# Mutating a minibinder against a Bacillales aldolase

The target is 4-hydroxy-4-methyl-2-oxoglutarate aldolase from Bacillales: MKTADLCDKYADQLKLCKLPLSSYGGKKEFHGFIRTVEVFEDNSMVKESLQTIEPGTVLVVDGAGSRNCALLGDLLAGIAADRKISGIIINGCVRDSSELAAIPVGVKAIGTCPFKSKKRGEGTKHIPLSFGEVDWIPGQYVYADNDGILIAERPVHT

The starting design is a 65-residue minibinder: SFVSEEELRSRLAYIEAELREVLEKYDRARKSKGKGKGKKQSRTERQIRSLARQIAFILEMLAEQ

Predicted starting complex, target first:
């Protein structure tokens, strides 16, 4: 299910994320219902979300674009893969990029940073996010591949 | 359909459980703080609205089955 083909058929139902994000995970193409978390340099709620959201979903993390620390590394990506989470899209940084490439989950992020984040239990799950010139509405649908990231109100690939 | 009825009902059960948890936290915070209205209570209200919208959306999809 390529994003280019989706755009050819369903352009008026799709919004494009304009934030450049690089792929770090072992899956380059992924899709699922959106789950959300808003954090700032604290990945406690990223971990809690990855331990609780449903299989087949995509966790969207707004880390406010901070490049001061990583919100995800190989341990959390491993949890996501084990729980069959489709992917994680991060307005923020990751670490352990060599290990991430071998883990069968989608991971998109703005870059890498070797510093870990705080673990103070801060962050807010389940709210709409705004970055990349799109709104990430929990329960809507996201498609990602090497060409881009597309949001739809409902799944369009039928 | 791409999403089966069984999958939709499973997702509904998850979101309903999350909403119950957030509502319980909201009620405790309101009772312990009395009339207070802080950023934490506003964020919780945003969570409640978002979870309620998700339930409505899943129910719409189920009705289309």
């Amino acid at each position: 299910m390529k994003t280019a083909d989706l755009c050819d058929k369903y352009a008026d139902q799709l919004k494009l994320c304009k934030l450049p994000l690089s792929s770090y995970g072992g899956k380059k193409e992924f899709h699922g219902f959106i789950r959300t978390v808003e954090v700032f340099e604290d990945n406690s709620m990223v971990k809690e979300s990855l331990q609780t959201i449903e299989p087949g979903t995509v966790l969207v993390v707004d880390g406010a674009g901070s490049r001061n620390c990583a919100l995800l590394g190989d341990l959390l990506a491993g949890i996501a893969a084990d729980r069959k989470i489709s992917g994680i899209i991060i307005n923020g940084c990751v670490r352990d990029s060599s290990e991430l490439a071998a883990i069968p989950v989608g991971v998109k992020a703005i870059g890498t940073c070797p510093f870990k984040s705080k673990k103070r239990g801060e962050g807010t799950k389940h709210i709409p996010l705004s970055f990349g010139e799109v709104d990430w509405i929990p329960g809507q649908y996201v498609y990602a591949d090497n060409d881009g990231i597309l949001i739809a109100e409902r799944p369009v690939h039928t | 359909s791409f999403v089966s009825e069984e999958e939709l009902r499973s997702r509904l059960a998850y979101i309903e459980a999350e909403l119950r948890e957030v509502l319980e936290k909201y009620d405790r915070a309101r009772k312990s703080k009395g009339k207070g209205k802080g950023k934490k209570q506003s964020r919780t209200e945003r969570q409640i609205r978002s979870l309620a919208r998700q339930i409505a959306f899943i129910l719409e999809m189920l009705a289309e089955q």

The site combines strand residues of the target (Phe33, Arg35, Gly139) with its segments Thr52 to Pro55 and Thr124 to Ile127, and with Arg154 near its C-terminus. The binder covers this surface with two helices and an N-terminal loop. All structures and binding outcomes here are computed, and none is measured.

## Trial 1: R11Y/L51R/E64Q

For R11Y/L51R/E64Q, predicted binding is much lower than for the starting design. Binder Arg11 and Glu64 originally form salt bridges with target Glu54 and Arg154, which neutral replacements cannot keep. L51R adds charge where leucine rests against target His126. The variant has no reliable pose, and the three effects cannot be separated.

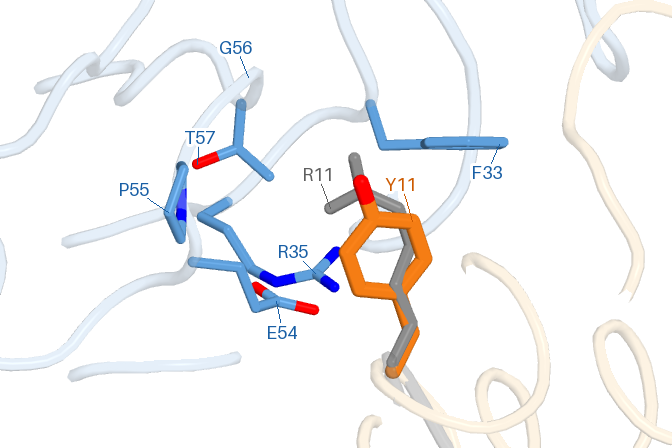
R11Y on the earlier pose near target Phe33 and Glu54, with the old side chain gray, the new one orange and target residues blue. Throughout, dashed lines are the polar contacts of just the one model drawn; the text follows the consensus of the predictions, so the two can differ.

## Trial 2: Y14F/R53K/M61F

The predicted binding outlook for Y14F/R53K/M61F is strongly negative. Binder Phe14 keeps the tyrosine's packing partners and adds target His126, while position 53 stays without a steady contact. Binder residue 61 trades target Phe33 for Arg154, and binder Phe57 loses target Gly139 and Arg154. The new ring may displace its neighbor.

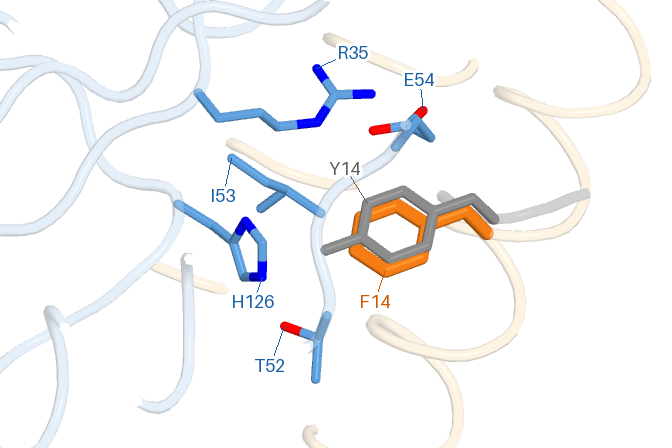
Y14F beside target Thr52, Ile53, Glu54 and His126.

## Trial 3: E18H/F57W/M61L

Modeling E18H/F57W/M61L suggests much poorer binding. In the running best, binder Glu18 pairs with target Lys125 and hydrogen-bonds to target His126, while binder Phe57 and Met61 cover target Gly139, Arg154 and Phe33. The variant cannot be placed with confidence; lost charge or altered packing could be responsible.

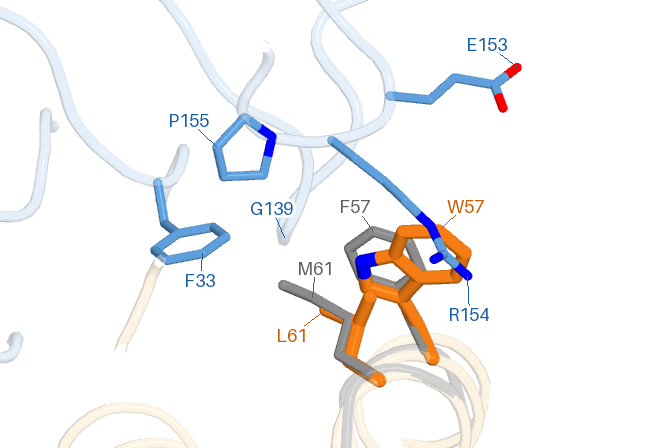
F57W/M61L on the earlier pose, with target Phe33, Gly139 and Arg154.

## Trial 4: R46N

As a variant of the running best, R46N is predicted to be a far stronger binder, and it is carried forward. Binder Arg46 lies against target Ile127, whereas asparagine only grazes it. Elsewhere, binder Glu18 gains a salt bridge to target Arg35 and a hydrogen bond to target Thr52, and binder Tyr14 exchanges target Thr52 for Pro55.

Binder Arg11 loses its hydrogen bond to the backbone of target Pro55 but escapes the like charge of target Arg35. The benefit may therefore come from better charge pairing across the interface.

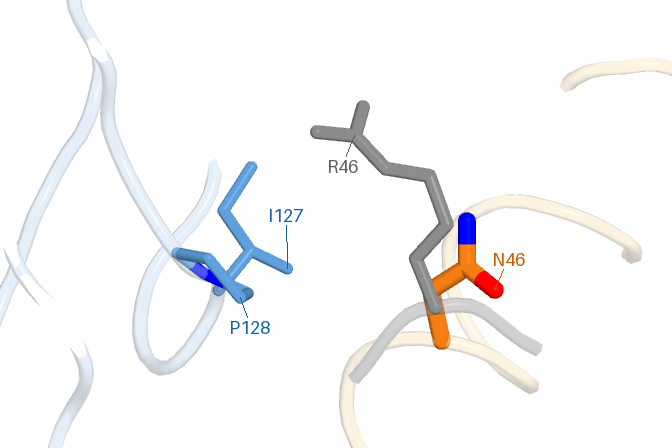
R46N beside target Ile127 and Pro128.

## Trial 5: E7F/Y14F/L51N

Introduced into this binder, E7F/Y14F/L51N is a large setback for predicted binding. Beforehand, binder Glu7 brushes target Phe33, Tyr14 lies along target residues 53 to 55, and Leu51 meets target His126. The mutations remove a charge, a hydroxyl and a nonpolar side chain, leaving no dependable pose to show which matters.

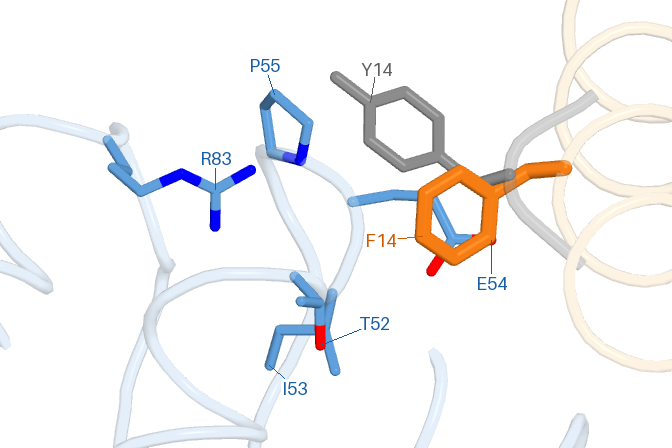
Y14F near target Ile53, Glu54 and Pro55.

## Trial 6: R11Y/L51S/E60Y

When R11Y/L51S/E60Y is modeled, the complex is greatly destabilized. Tyrosines cannot replace the salt bridges from binder Arg11 and Glu60 to target Glu54 and Arg154, and serine offers target His126 less surface than leucine. These are plausible costs, although the new contacts are uncertain.

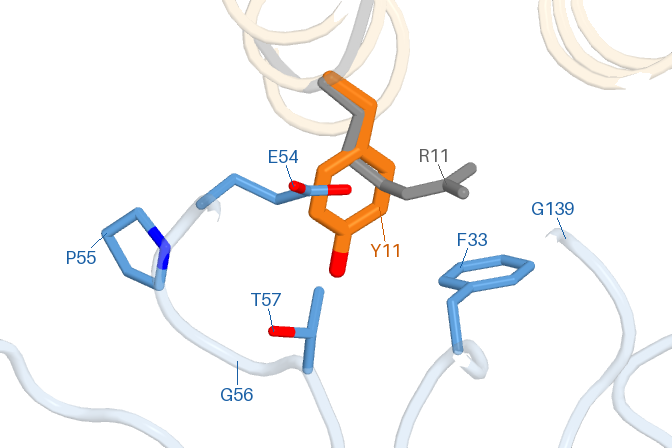
R11Y on the earlier pose, with target Phe33, Glu54 and Pro55.

## Trial 7: E64H

For E64H, predicted binding is much lower. Binder Glu64 pairs with target Arg154, and with histidine, which is mostly uncharged at neutral pH, no convincing pose emerges. Because the mutation stands alone, it suggests that this salt bridge helps secure the end of helix 2.

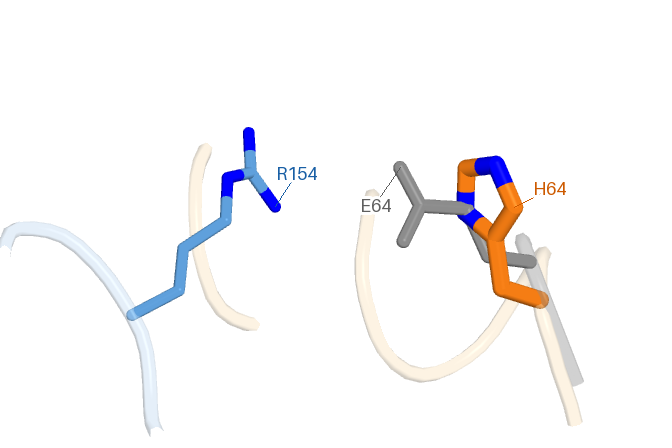
E64H beside target Arg154.

## Trial 8: Q54M

The computed binding outlook for Q54M is strongly negative. Binder Gln54 sits against target Pro138 and Gly139. Methionine has similar reach but lacks the amide, which may suit the polar backbone here. With the variant's placement unresolved, that remains an inference.

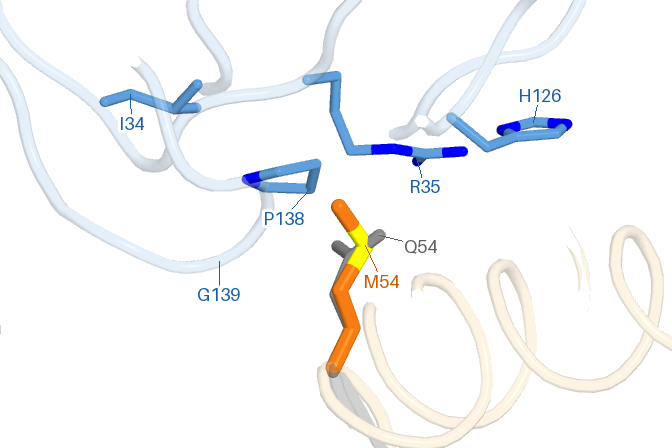
Q54M on the earlier pose, with target Arg35, Pro138 and Gly139.

## Trial 9: E7M/I15Y/R53Y

Modeling E7M/I15Y/R53Y suggests far poorer binding. All three original residues touch the target only lightly. Binder Tyr15 now packs against and hydrogen-bonds to target Glu54, while binder Met7 and Tyr53 make little contact. The pose shifts: new salt bridges form, but binder Val3 loses target Phe33 and Pro155, and binder Tyr14 loses target Glu54. The added polar contacts apparently do not repay the lost packing.

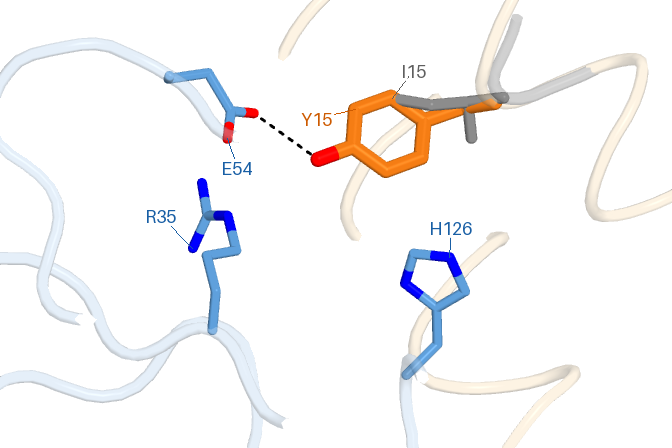
I15Y, with the old binder laid onto the new pose, near target Arg35, Glu54 and His126.

## Trial 10: Y14R/Q47Y/Q54I

As a variant of the running best, Y14R/Q47Y/Q54I is expected to bind far more weakly. Binder Gln47 normally touches target Thr124 and hydrogen-bonds to the backbone of target Lys125, a fit that bulky tyrosine may not reproduce. The binder also gives up its Tyr14 ring and Gln54 amide, and no trustworthy pose remains.

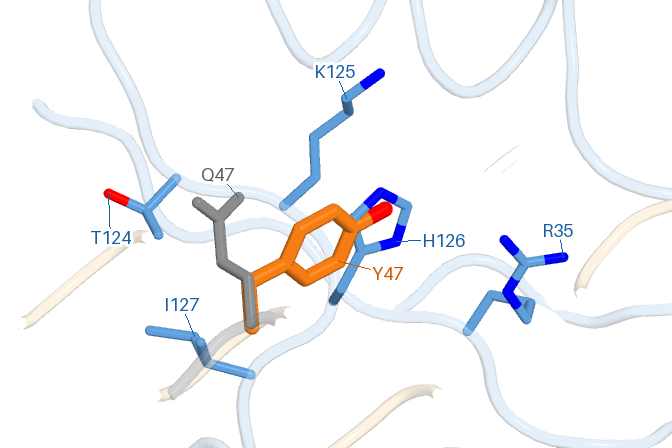
Q47Y on the earlier pose, with target Thr124, Lys125 and His126.

## Trial 11: E7L

Introduced into this binder, E7L is a major predicted setback. Binder Glu7 only skims target Phe33, and the leucine variant has no settled placement. The contacts do not explain so large a loss.

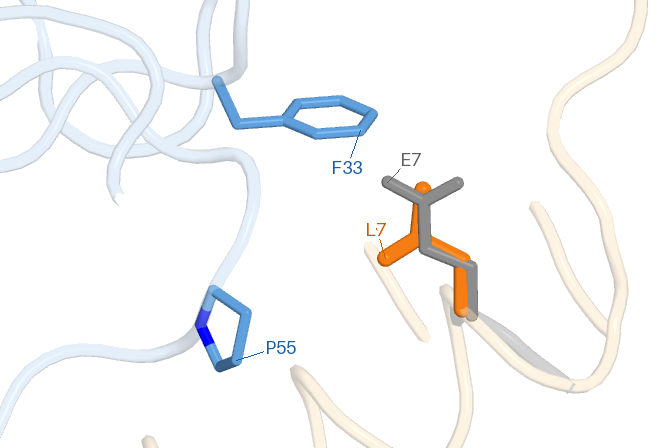
E7L on the earlier pose, with target Phe33 and Pro55.

## Trial 12: R11Y

When R11Y is modeled alone, the complex is greatly destabilized. Binder Arg11 does two jobs, packing against target Phe33 and pairing with target Glu54. Tyrosine could offer packing but no positive charge, and its rigid ring may fit poorly, though its contacts cannot be assigned.

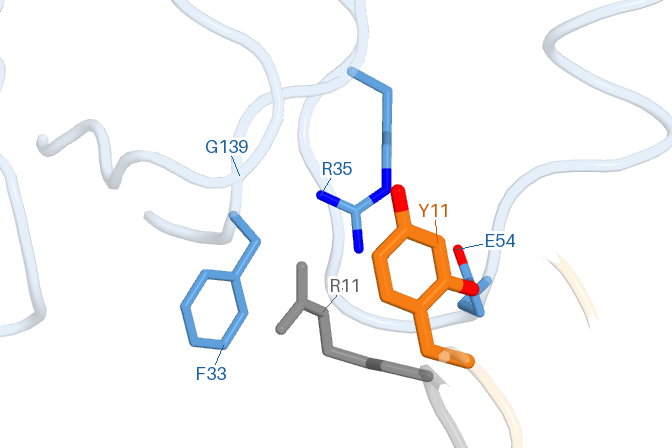
R11Y among target Phe33, Arg35 and Glu54.

## Trial 13: R11N/R53A/Q54M

For R11N/R53A/Q54M, computed binding is much lower. Short, neutral asparagine cannot form the salt bridge to target Glu54, and Q54M is already unfavorable alone. Binder Arg53 hardly reaches target Pro128, and without a credible pose the effect of shortening it is unknown.

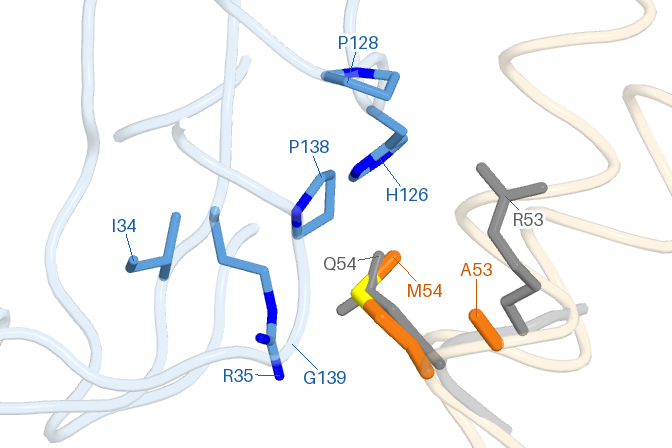
R53A/Q54M near target Pro128, Pro138 and Gly139.

## Trial 14: E18Q

The predicted binding outlook for E18Q is strongly negative. Binder Glu18 pairs with target Arg35 and hydrogen-bonds to target Thr52 and His126. Glutamine preserves size and can still form hydrogen bonds, yet gives no reliable pose. This points to the negative charge as the important feature.

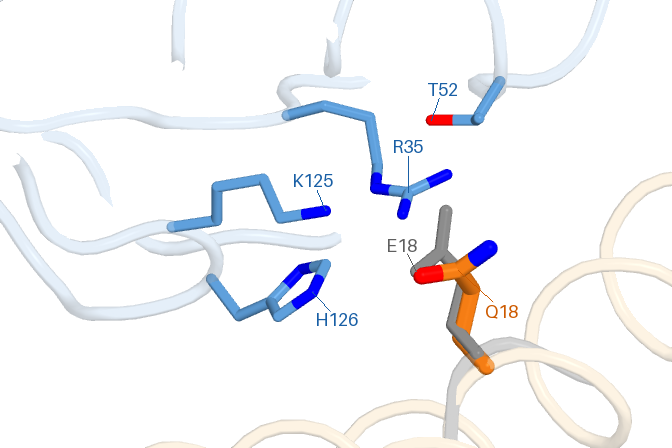
E18Q on the earlier pose, with target Arg35, Thr52 and His126.

## Trial 15: L51E

Modeling L51E suggests much poorer binding. Binder Leu51 supplies a nonpolar surface for the ring of target His126. The new arrangement is uncertain, but a carboxylate here would probably pay a cost for shedding water.

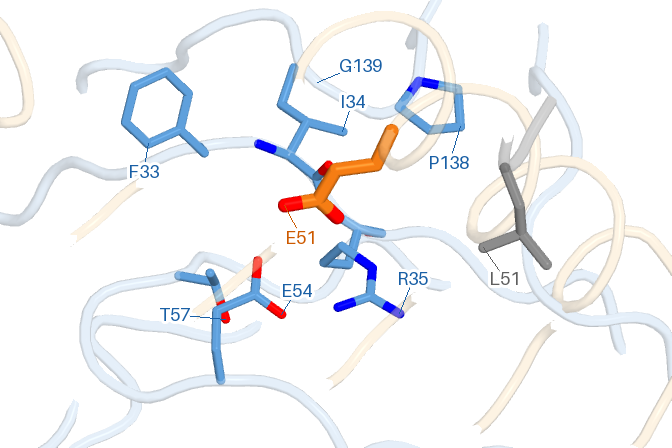
L51E on the earlier pose, with target Phe33, Arg35 and Glu54.

## Trial 16: S10I/A29L/N46M

As a variant of the running best, S10I/A29L/N46M is predicted to be a stronger binder, and all three mutations are carried forward. Binder Met46 rests against target Ile127, which asparagine scarcely reaches, although binder Glu18 loses its hydrogen bond to target Thr52.

Methionine plausibly restores packing without restoring arginine's charge. Binder positions 10 and 29 make no steady target contact before or after, but they could influence helix 1, so no single mutation earns the credit.

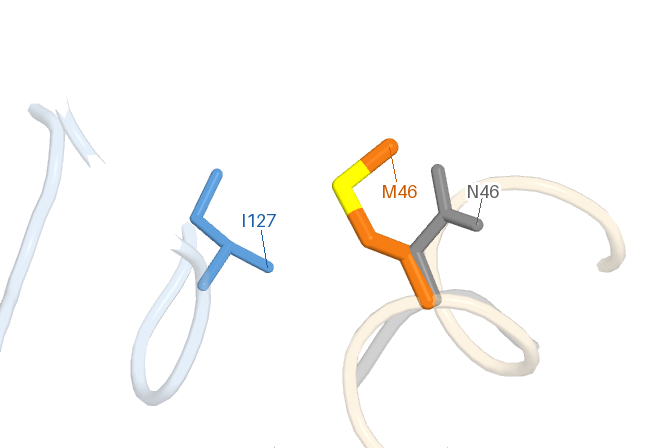
N46M beside target Ile127.

## Trial 17: E21I/G38T/Q54M

Introduced into this binder, E21I/G38T/Q54M is a large setback for predicted binding. Binder Met54 keeps glutamine's contacts with target Pro138 and Gly139 and adds target Arg35, while binder positions 21 and 38 still lack steady contacts. The contacts do not account for the loss, though it agrees with Q54M alone.

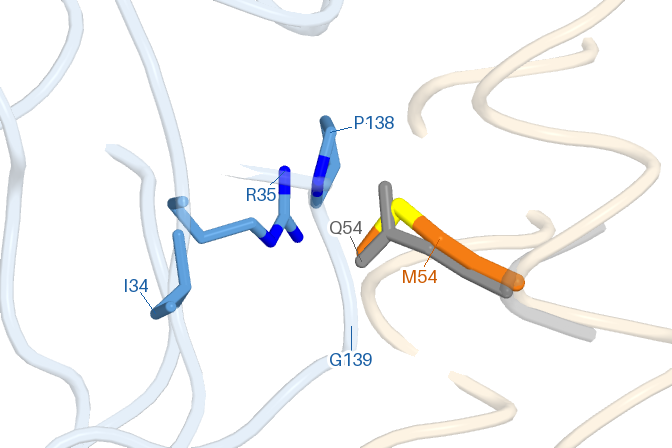
Q54M near target Arg35, Pro138 and Gly139.

## Trial 18: R11G

When R11G is modeled, the complex is destabilized. Glycine gives up the packing against target Phe33 and the salt bridge to target Glu54. Binder Glu18 also switches from target Arg35 to Lys125, and binder Tyr14 from target Pro55 to His126. Binder Arg11 may thus help position helix 1.

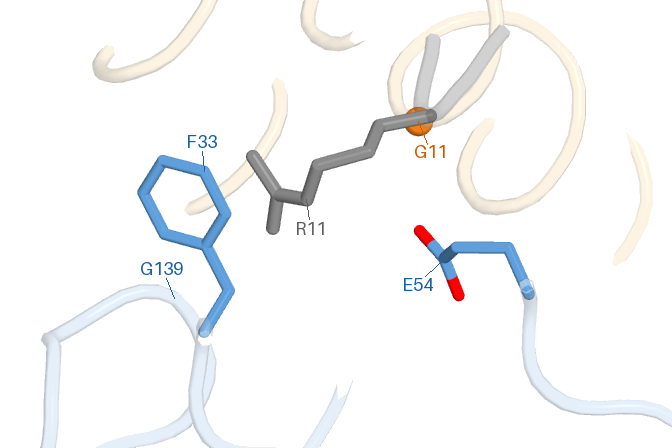
R11G near target Phe33, Glu54 and Gly139.

## The final design

The overall best carries S10I/A29L/R46M relative to the start and is predicted to bind far better, with a confidently modeled interface.

Its sequence is: SFVSEEELRIRLAYIEAELREVLEKYDRLRKSKGKGKGKKQSRTEMQIRSLARQIAFILEMLAEQ

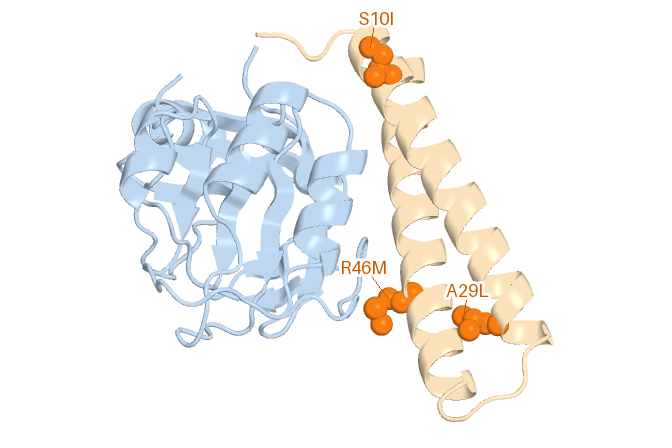
The final complex, with the target pale blue, the binder pale orange and the S10I/A29L/R46M side chains as orange spheres.

## What this target wants from a binder

The predictions favor three charge pairs: binder Arg11 with target Glu54, binder Glu18 with target Arg35, and binder Glu64 with target Arg154. They also favor nonpolar leucine at binder position 51 against target His126, glutamine at 54 against target Pro138 and Gly139, and an uncharged residue at 46 beside target Ile127.

In the final model, binder Val3 and Met61 cover target Phe33, and binder Tyr14 lies along target residues 52 to 55. Binder Gln47 and Ser50 hydrogen-bond to the backbone of target Lys125 and His126. None of these supporting positions is tested alone.

The predictions argue against neutralizing the three salt bridges, placing an acid at binder position 51, or swapping binder Glu7 or Gln54 for the hydrophobic residues tried. They also caution against adding contacts at the expense of existing packing.